User: The target is a PIN domain-containing protein from Candidatus Curtissbacteria, possibly a single domain of it: MLAFIDASVILAALGSKSGGSSQVLKLIKKRKFDGVTSQAVIEEVSRNAHKIKIAESEVSRLISISSLKVISAPASEEVEEYLDITAAKDAHVVASAIQSKAKVVITLDKKHLLSGKIKGLGILTPGEFLKNL
The starting minibinder is: SKEEIERKKKELEENLKDLDDDDWDLIIFYAIRFLVSFGIDGMEAEDLISDFDEKNPNVNKESLLEFVKEVVKNM

Co-folded model of the target and the binder:
């Protein structure tokens, strides 16, 4: 199974080693399932790191030790396909999840992803995902 | 202590001061850390916040702030 990891989960893992977000990343590192994120998500986390007093090098370090597959940011045309069914700032997440053929997006912010309009793509919190694993 | 709880509440308010609802992932980050700073397990903290977010469609920075303060009050 392939799961797409969004920015909220990466941020939460940077802030707490004991959370469900950190546990998801630990299981990907242990290869219990496959994880993917995009360069757009990594850039979003890095852009916001100063607002939570985390060095951008800590973001890079977390990604490098995580065994997450990192794919290119989606093209503008691919993002535009989802602007009508998700918040504009999150359309890149949905586009990347579909492009990578992920079965689920793991997020702490489900309401912004509007998953009810995309068949075959689950939207789960870390806690929900871990309960079903 | 009561003094420590108030200090941490003020620290949270200061960290959230310049964030708005477009910064929701950062608001969640600080809310989780606030709960964890009182000894709440990190997975429980994430679950409490995500459950509140799902069950309250009008959630915003202020209502989340009040929720996490109430969680700590009832410890």
């Amino acid at each position: 199974m392939l799961a797409f990891i969004d920015a909220s989960v990466i941020l939460a893992a940077l802030g707490s080693k004991s959370g469900g977000s950190s546990q998801v990343l630990k299981l990907i590192k242990k290869r219990k399932f496959d994880g993917v994120t995009s360069q757009a998500v990594i850039e979003e986390v890095s852009r916001n790191a100063h607002k939570i007093k985390i060095a951008e090098s800590e973001v890079s370090r977390l990604i490098s030790i995580s065994s997450l597959k990192v794919i290119s940011a989606p093209a503008s045309e691919e993002v535009e396909e989802y602007l009508d069914i998700t918040a504009a700032k999150d359309a890149h997440v949905v586009a990347s999840a579909i492009q990578s053929k992920a079965k689920v997006v793991i997020t702490l912010d489900k309401k912004h992803l509007l998953s009810g309009k995309i068949k075959g793509l689950g939207i789960l919190t870390p806690g929900e995902f871990l309960k079903n694993l | 202590s009561k003094e420590e709880i108030e200090r941490k509440k003020k620290e949270l308010e200061e960290n959230l001061k310049d964030l708005d609802d477009d910064d929701w992932d950062l608001i969640i980050f600080y809310a989780i850390r606030f709960l964890v700073s009182f000894g709440i397990d990190g997975m429980e903290a994430e679950d409490l916040i995500s459950d509140f977010d799902e069950k309250n469609p009008n959630v915003n920075k202020e209502s989340l702030l009040e929720f996490v303060k109430e969680v700590v009050k009832n410890m």
Where do they meet?

Reply: The binder's second helix lies against the target's Leu11, Gly15 and Ile52. Its third runs from the target's Gly19, Gly20 and Ser21 past Leu108 to a charged loop bearing Asp109, Lys110 and Lys111. All structures and effects on binding here are a model's predictions, not measurements.

User: Each round changes the best binder so far, the parent sequence. Does arginine 33 to asparagine make a weaker or stronger partner?

Reply: Neither, it is predicted, so the parent stays. Arg33, in the second helix, rests on the target's Gly15, while asparagine only grazes Gly15 and Ser16. That packing seems to matter little.

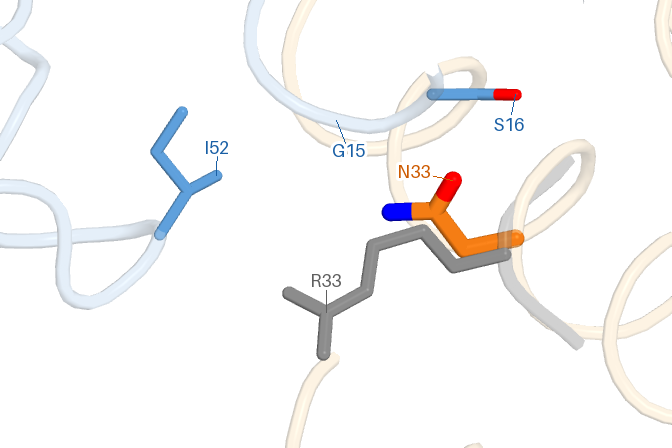
Arginine 33 to asparagine, with the old side chain gray, the new one orange and the target's Gly15 and Ser16 blue. Dashes in these pictures mark polar contacts in a single prediction; the discussion ignores those that don't recur across predictions.

User: Where does methionine 43 to leucine, with glutamate 46 to aspartate, stand against the parent?

Reply: Far behind in the prediction. Both sit in the third helix. Leu43 keeps the target's Gly20 but loses Gly19. Glu46 hydrogen-bonds to the backbone of the target's Gly20 and Ser21, and to the Ser21 side chain. The shorter aspartate keeps only the backbone bonds and packs less widely. Either change could be responsible.

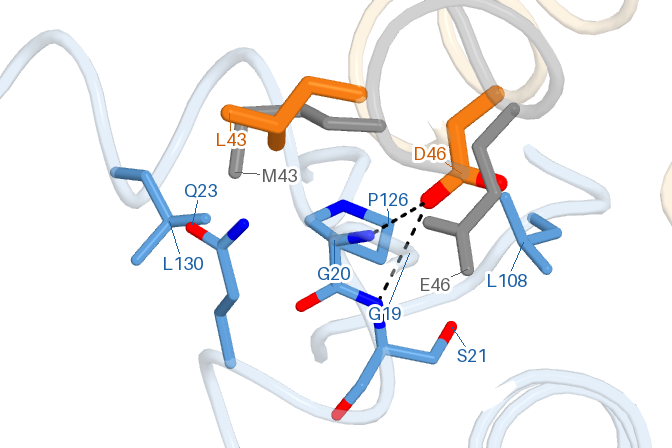
Methionine 43 to leucine and glutamate 46 to aspartate, near the target's Gly19, Gly20 and Ser21.

User: Would you expect aspartate 53 to lysine to help?

Reply: No, it should hinder binding greatly. This third-helix residue trades a salt bridge with the target's Lys111 for one with Asp109, and several binder contacts elsewhere disappear. A positive charge may sit poorly beside the target's lysines.

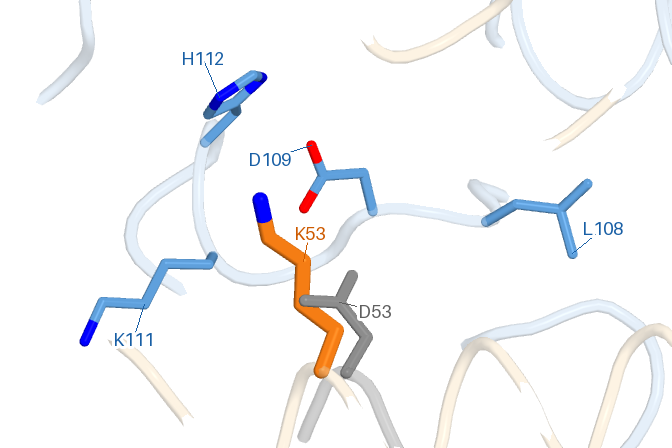
Aspartate 53 to lysine, near the target's Asp109 and Lys111.

User: Is leucine 26 to phenylalanine, with phenylalanine 29 to tyrosine, weaker or stronger?

Reply: Stronger, the model suggests, and both carry forward. In the second helix, Phe26 touches the target's Leu11, Asn48, Lys51 and Ile52, as leucine does, perhaps filling the space better. Tyr29 keeps Gly15 and Ile52 but loses Leu11 and Ile54. The binder's Arg33 also gains a backbone hydrogen bond to Gly15. Neither change can take sole credit.

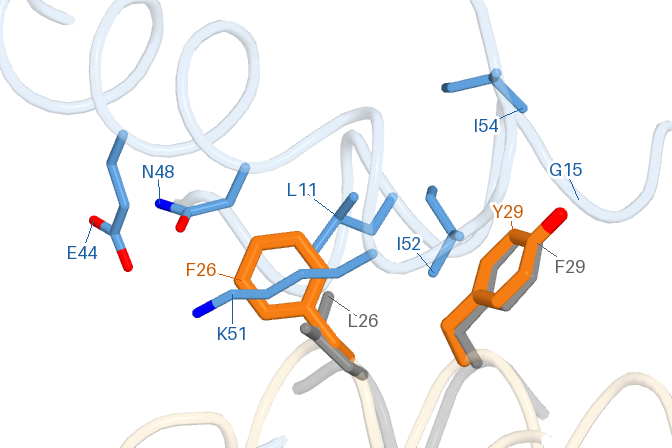
Leucine 26 to phenylalanine and phenylalanine 29 to tyrosine, near the target's Leu11, Gly15 and Ile52.

User: Where does aspartate 25 to tyrosine, with tyrosine 29 to methionine, stand?

Reply: Far behind the parent, as modelled. Tyr25 removes a negative charge near the target's Glu44 and Asp109 and extends packing from Ser8 to Ala7, Leu11 and Asp109. Met29 keeps tyrosine's partners. More contact is no guarantee: the new ring may crowd this spot, or position 29 may need its own ring.

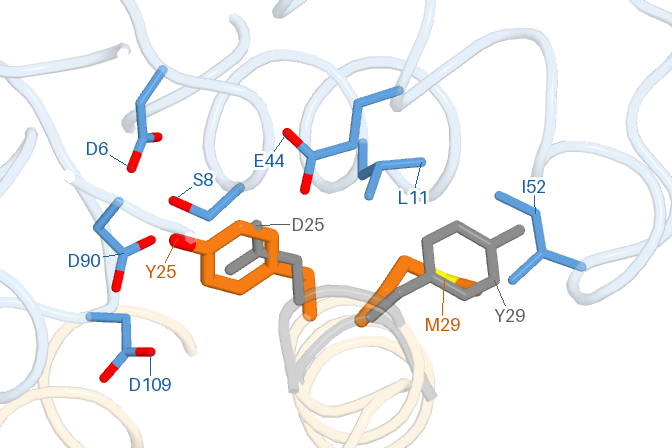
Aspartate 25 to tyrosine and tyrosine 29 to methionine, near the target's Ser8, Leu11 and Ile52.

User: Should tryptophan 24 to serine, with phenylalanine 26 to glutamine, help?

Reply: No, it should hinder engagement. Trp24 covers the target's Asp109 and His112, whereas serine offers just a hydrogen bond to Asp109. Gln26 loses the target's Leu11 and Lys51. Giving up aromatic packing is a plausible cost.

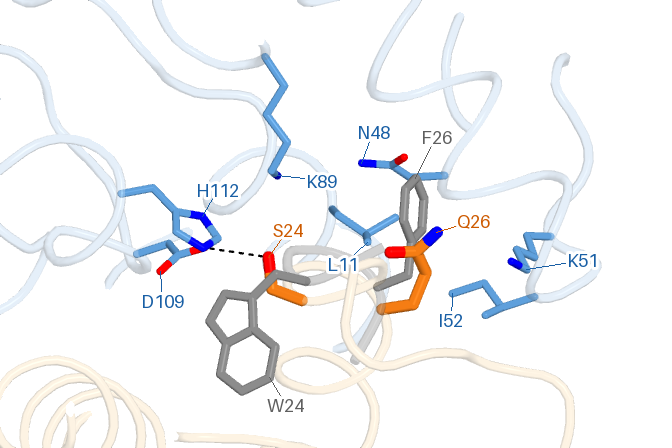
Tryptophan 24 to serine and phenylalanine 26 to glutamine, near the target's Leu11, Asp109 and His112.

User: Is phenylalanine 26 to methionine, with glycine 42 to glutamine, weaker or stronger?

Reply: Weaker, by prediction. Met26 also loses the target's Leu11. In the third helix, Gln42 presses on the target's Ser16, Ser18 and Gly19, which glycine only brushes. Lost packing or added bulk could be the cause.

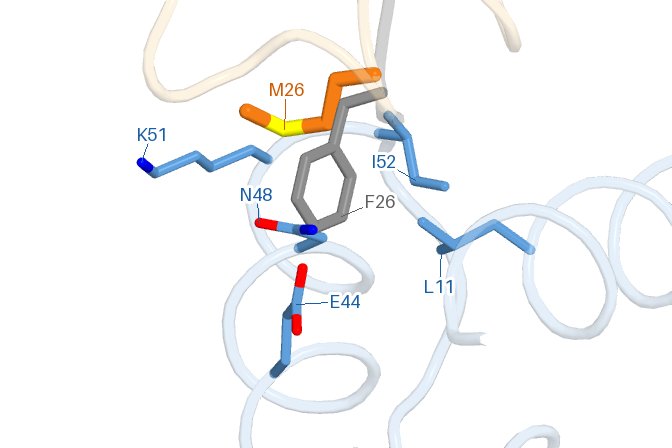
Phenylalanine 26 to methionine, near the target's Leu11 and Ile52.

User: Where does isoleucine 28 to leucine stand?

Reply: Level with the parent in the model, so it is not kept. These similar hydrophobic side chains both reach from the second helix to the target's Leu108.

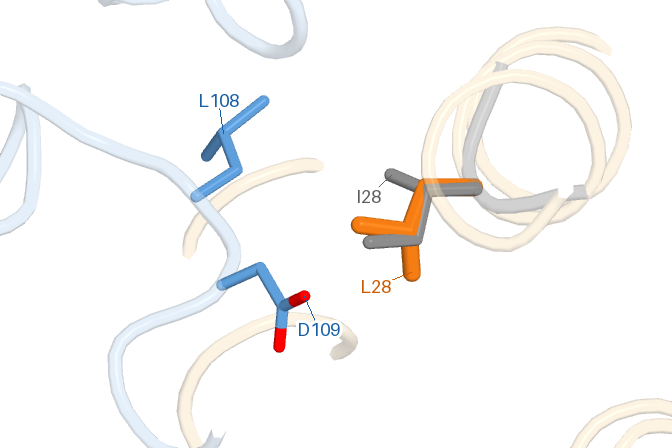
Isoleucine 28 to leucine, beside the target's Leu108.

User: Would glutamate 46 to aspartate, with aspartate 53 to asparagine, help?

Reply: No, predicted binding falls sharply. Asp46 retains its backbone hydrogen bonds but loses its packing and the bond to the target's Ser21 side chain. Asn53 gives up the salt bridge to the target's Lys111 and scarcely reaches that loop. Both anchors seem to loosen.

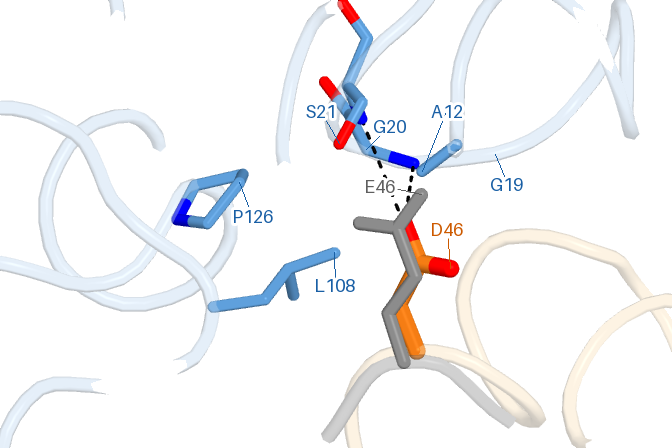
Glutamate 46 to aspartate, near the target's Gly20, Ser21 and Leu108.

User: Is glycine 42 to alanine weaker or stronger?

Reply: Stronger, the prediction says, and it joins the parent sequence. Both residues just skim the target's Ser16, Ser18 and Gly19, so contacts do not explain the gain. Alanine favors helices more than glycine does and may steady this one.

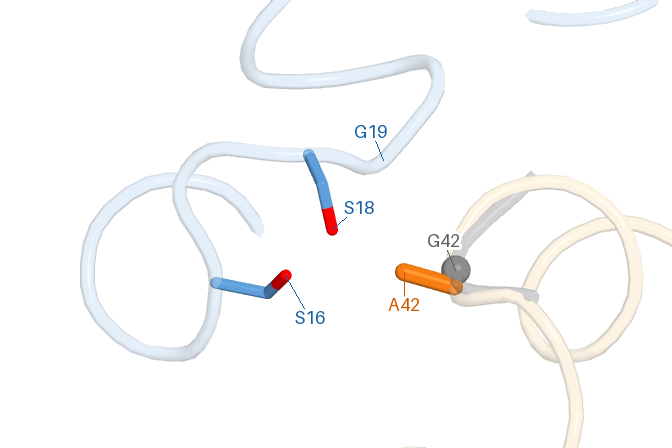
Glycine 42 to alanine, near the target's Ser16, Ser18 and Gly19.

User: Where does asparagine 15 to methionine stand?

Reply: It is predicted to trail the parent. Asn15, in the first helix, hydrogen-bonds to the target's Lys53. Methionine merely leans on that lysine, suggesting the polar bond is useful.

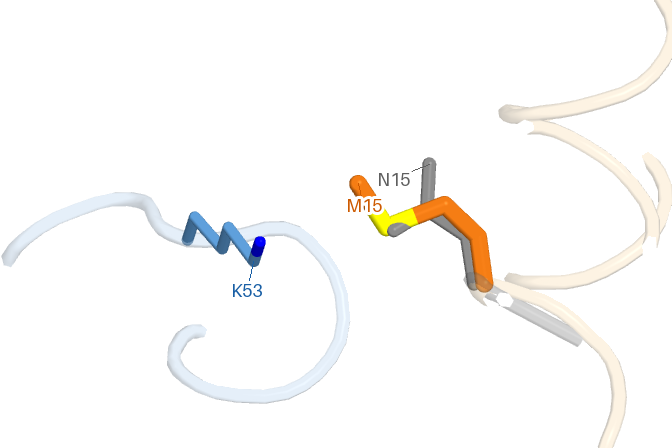
Asparagine 15 to methionine, beside the target's Lys53.

User: Should glutamate 46 to aspartate, with aspartate 53 to serine, help?

Reply: No, it should hurt considerably. Asp46 bonds to the backbone of the target's Gly20 but loses Ser21, and Ser53 finds no lasting partner. Asp46 has now featured in several large setbacks, which points to insufficient reach, though it never appears alone.

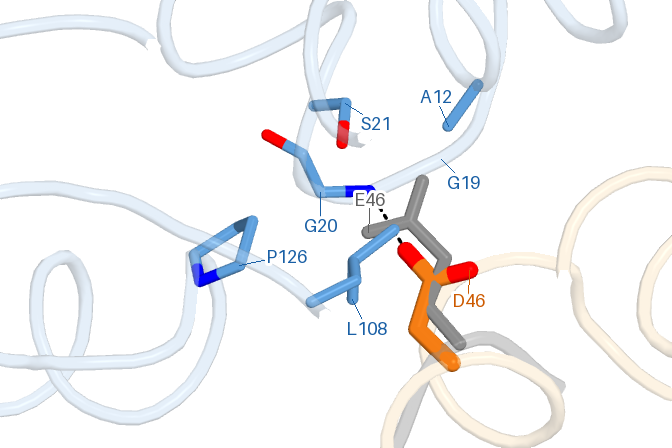
Glutamate 46 to aspartate, near the target's Gly20 and Ser21.

User: Is phenylalanine 26 to leucine, with proline 57 to isoleucine, weaker or stronger?

Reply: Weaker, as computed. Leu26 still touches the target's Leu11, Asn48 and Ile52, and adds Lys51. In a binder loop, Pro57 makes a backbone hydrogen bond with the target's Lys111 that Ile57 lacks. Losing either the aromatic ring or proline's rigidity could matter.

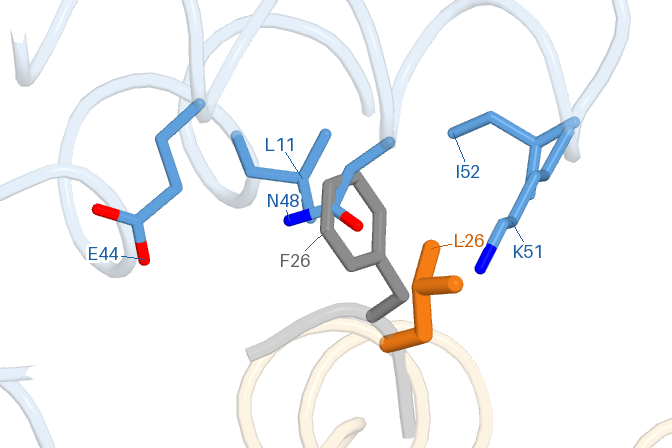
Phenylalanine 26 to leucine, near the target's Leu11, Asn48 and Ile52.

User: Where does serine 50 to glutamate stand?

Reply: Far behind, according to the model. Both residues pack from the third helix against the target's Leu108 and Thr125, but glutamate brings a negative charge close to Glu128. Repulsion is a likely explanation.

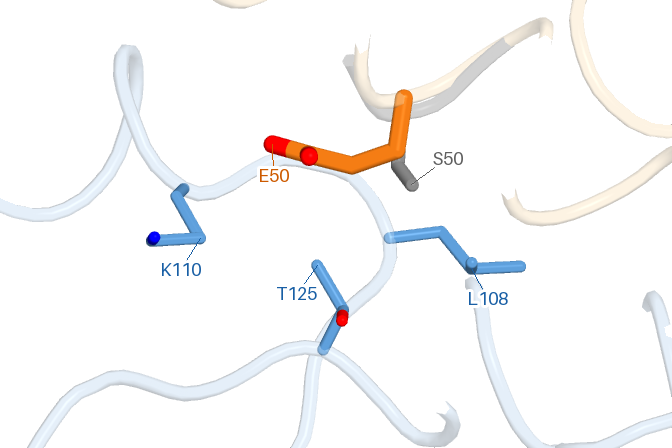
Serine 50 to glutamate, near the target's Leu108 and Thr125.

User: Would you expect aspartate 25 to asparagine, with aspartate 53 to glutamine, to help?

Reply: Yes, it should, and both enter the parent sequence. The aspartates sit near the target's Asp109, with Asp25 also near Glu44. Asn25 instead hydrogen-bonds to Glu44, while Gln53 bonds to the backbone of the target's Leu108, Lys110 and Lys111, which asparagine and serine fail to do. The binder's Asp21 also gains a salt bridge to Lys111. The pair seems to exchange repulsion for hydrogen bonds.

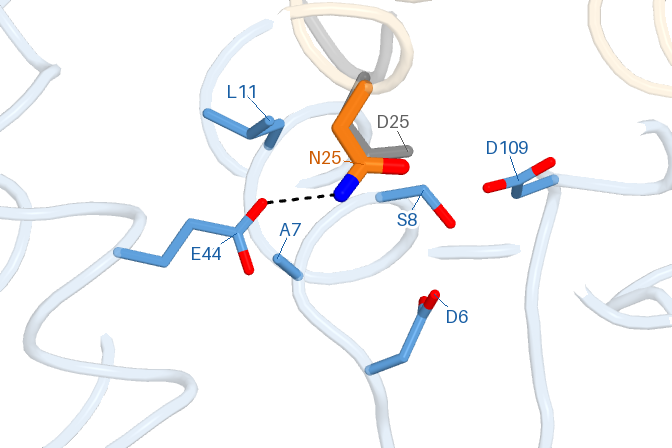
Aspartate 25 to asparagine, near the target's Ser8, Glu44 and Asp109.

User: Is glutamate 46 to arginine, with aspartate 47 to serine, weaker or stronger?

Reply: Much weaker in the prediction, which cannot place the binder reliably, so the new contacts are unknown. Asp47 hardly meets the target's Gly127, making Glu46 the likelier loss. Arginine cannot accept hydrogen bonds from the target's backbone as glutamate can.

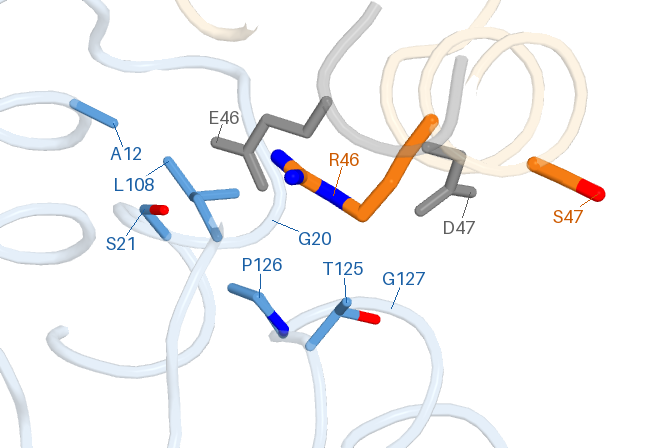
Glutamate 46 to arginine and aspartate 47 to serine, near the target's Gly20, Ser21 and Gly127.

User: Where does methionine 43 to serine stand?

Reply: Level in the model, so the parent stays. Packing on the target's Gly19 and Gly20 gives way to a hydrogen bond with the Gly20 backbone, apparently an even trade.

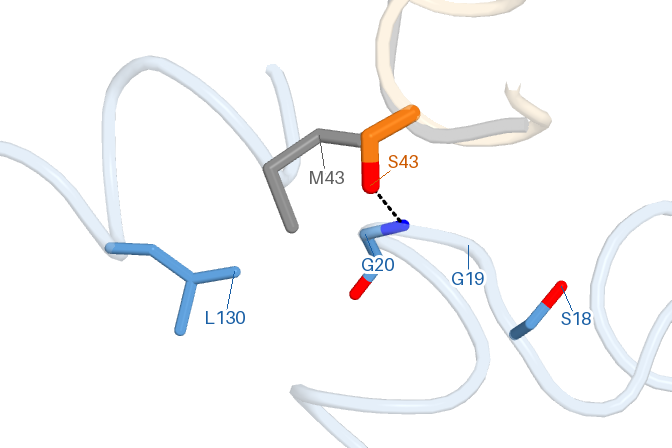
Methionine 43 to serine, near the target's Gly19 and Gly20.

User: Which design comes out best?

Reply: The one carrying Asn25, Phe26, Tyr29, Ala42 and Gln53, predicted with a confident interface to bind far better than the start: SKEEIERKKKELEENLKDLDDDDWNFIIYYAIRFLVSFGIDAMEAEDLISDFQEKNPNVNKESLLEFVKEVVKNM

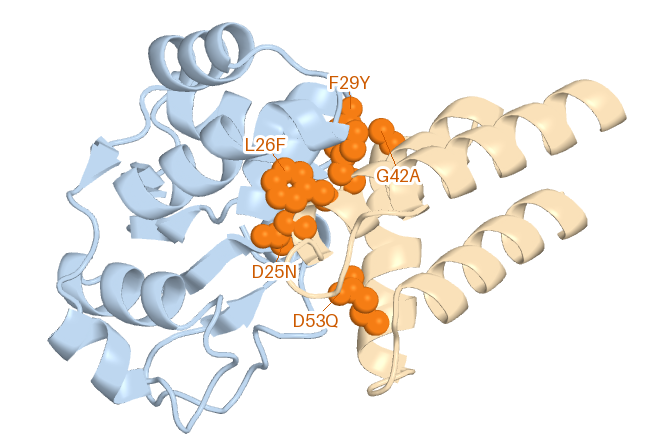
The final complex, with the target pale blue, the binder pale orange and changed side chains as orange spheres.

User: What does this target want from a binder?

Reply: The predictions favor Glu46 reaching the target's Gly20 and Ser21, aromatic rings at binder positions 26 and 29 against Leu11 and Ile52, and Trp24 over Asp109 and His112. They favor neutral amides at 25 and 53, bonding to the target's Glu44 and the loop backbone around Lys110. Much of this rests on paired changes. Single changes support the binder's Ala42 and Asn15, while positions 28, 33 and 43 tolerate the alternatives tried. The predictions argue against lysine at 53, glutamate at 50 near the target's Glu128, and probably shortening Glu46 or reversing its charge.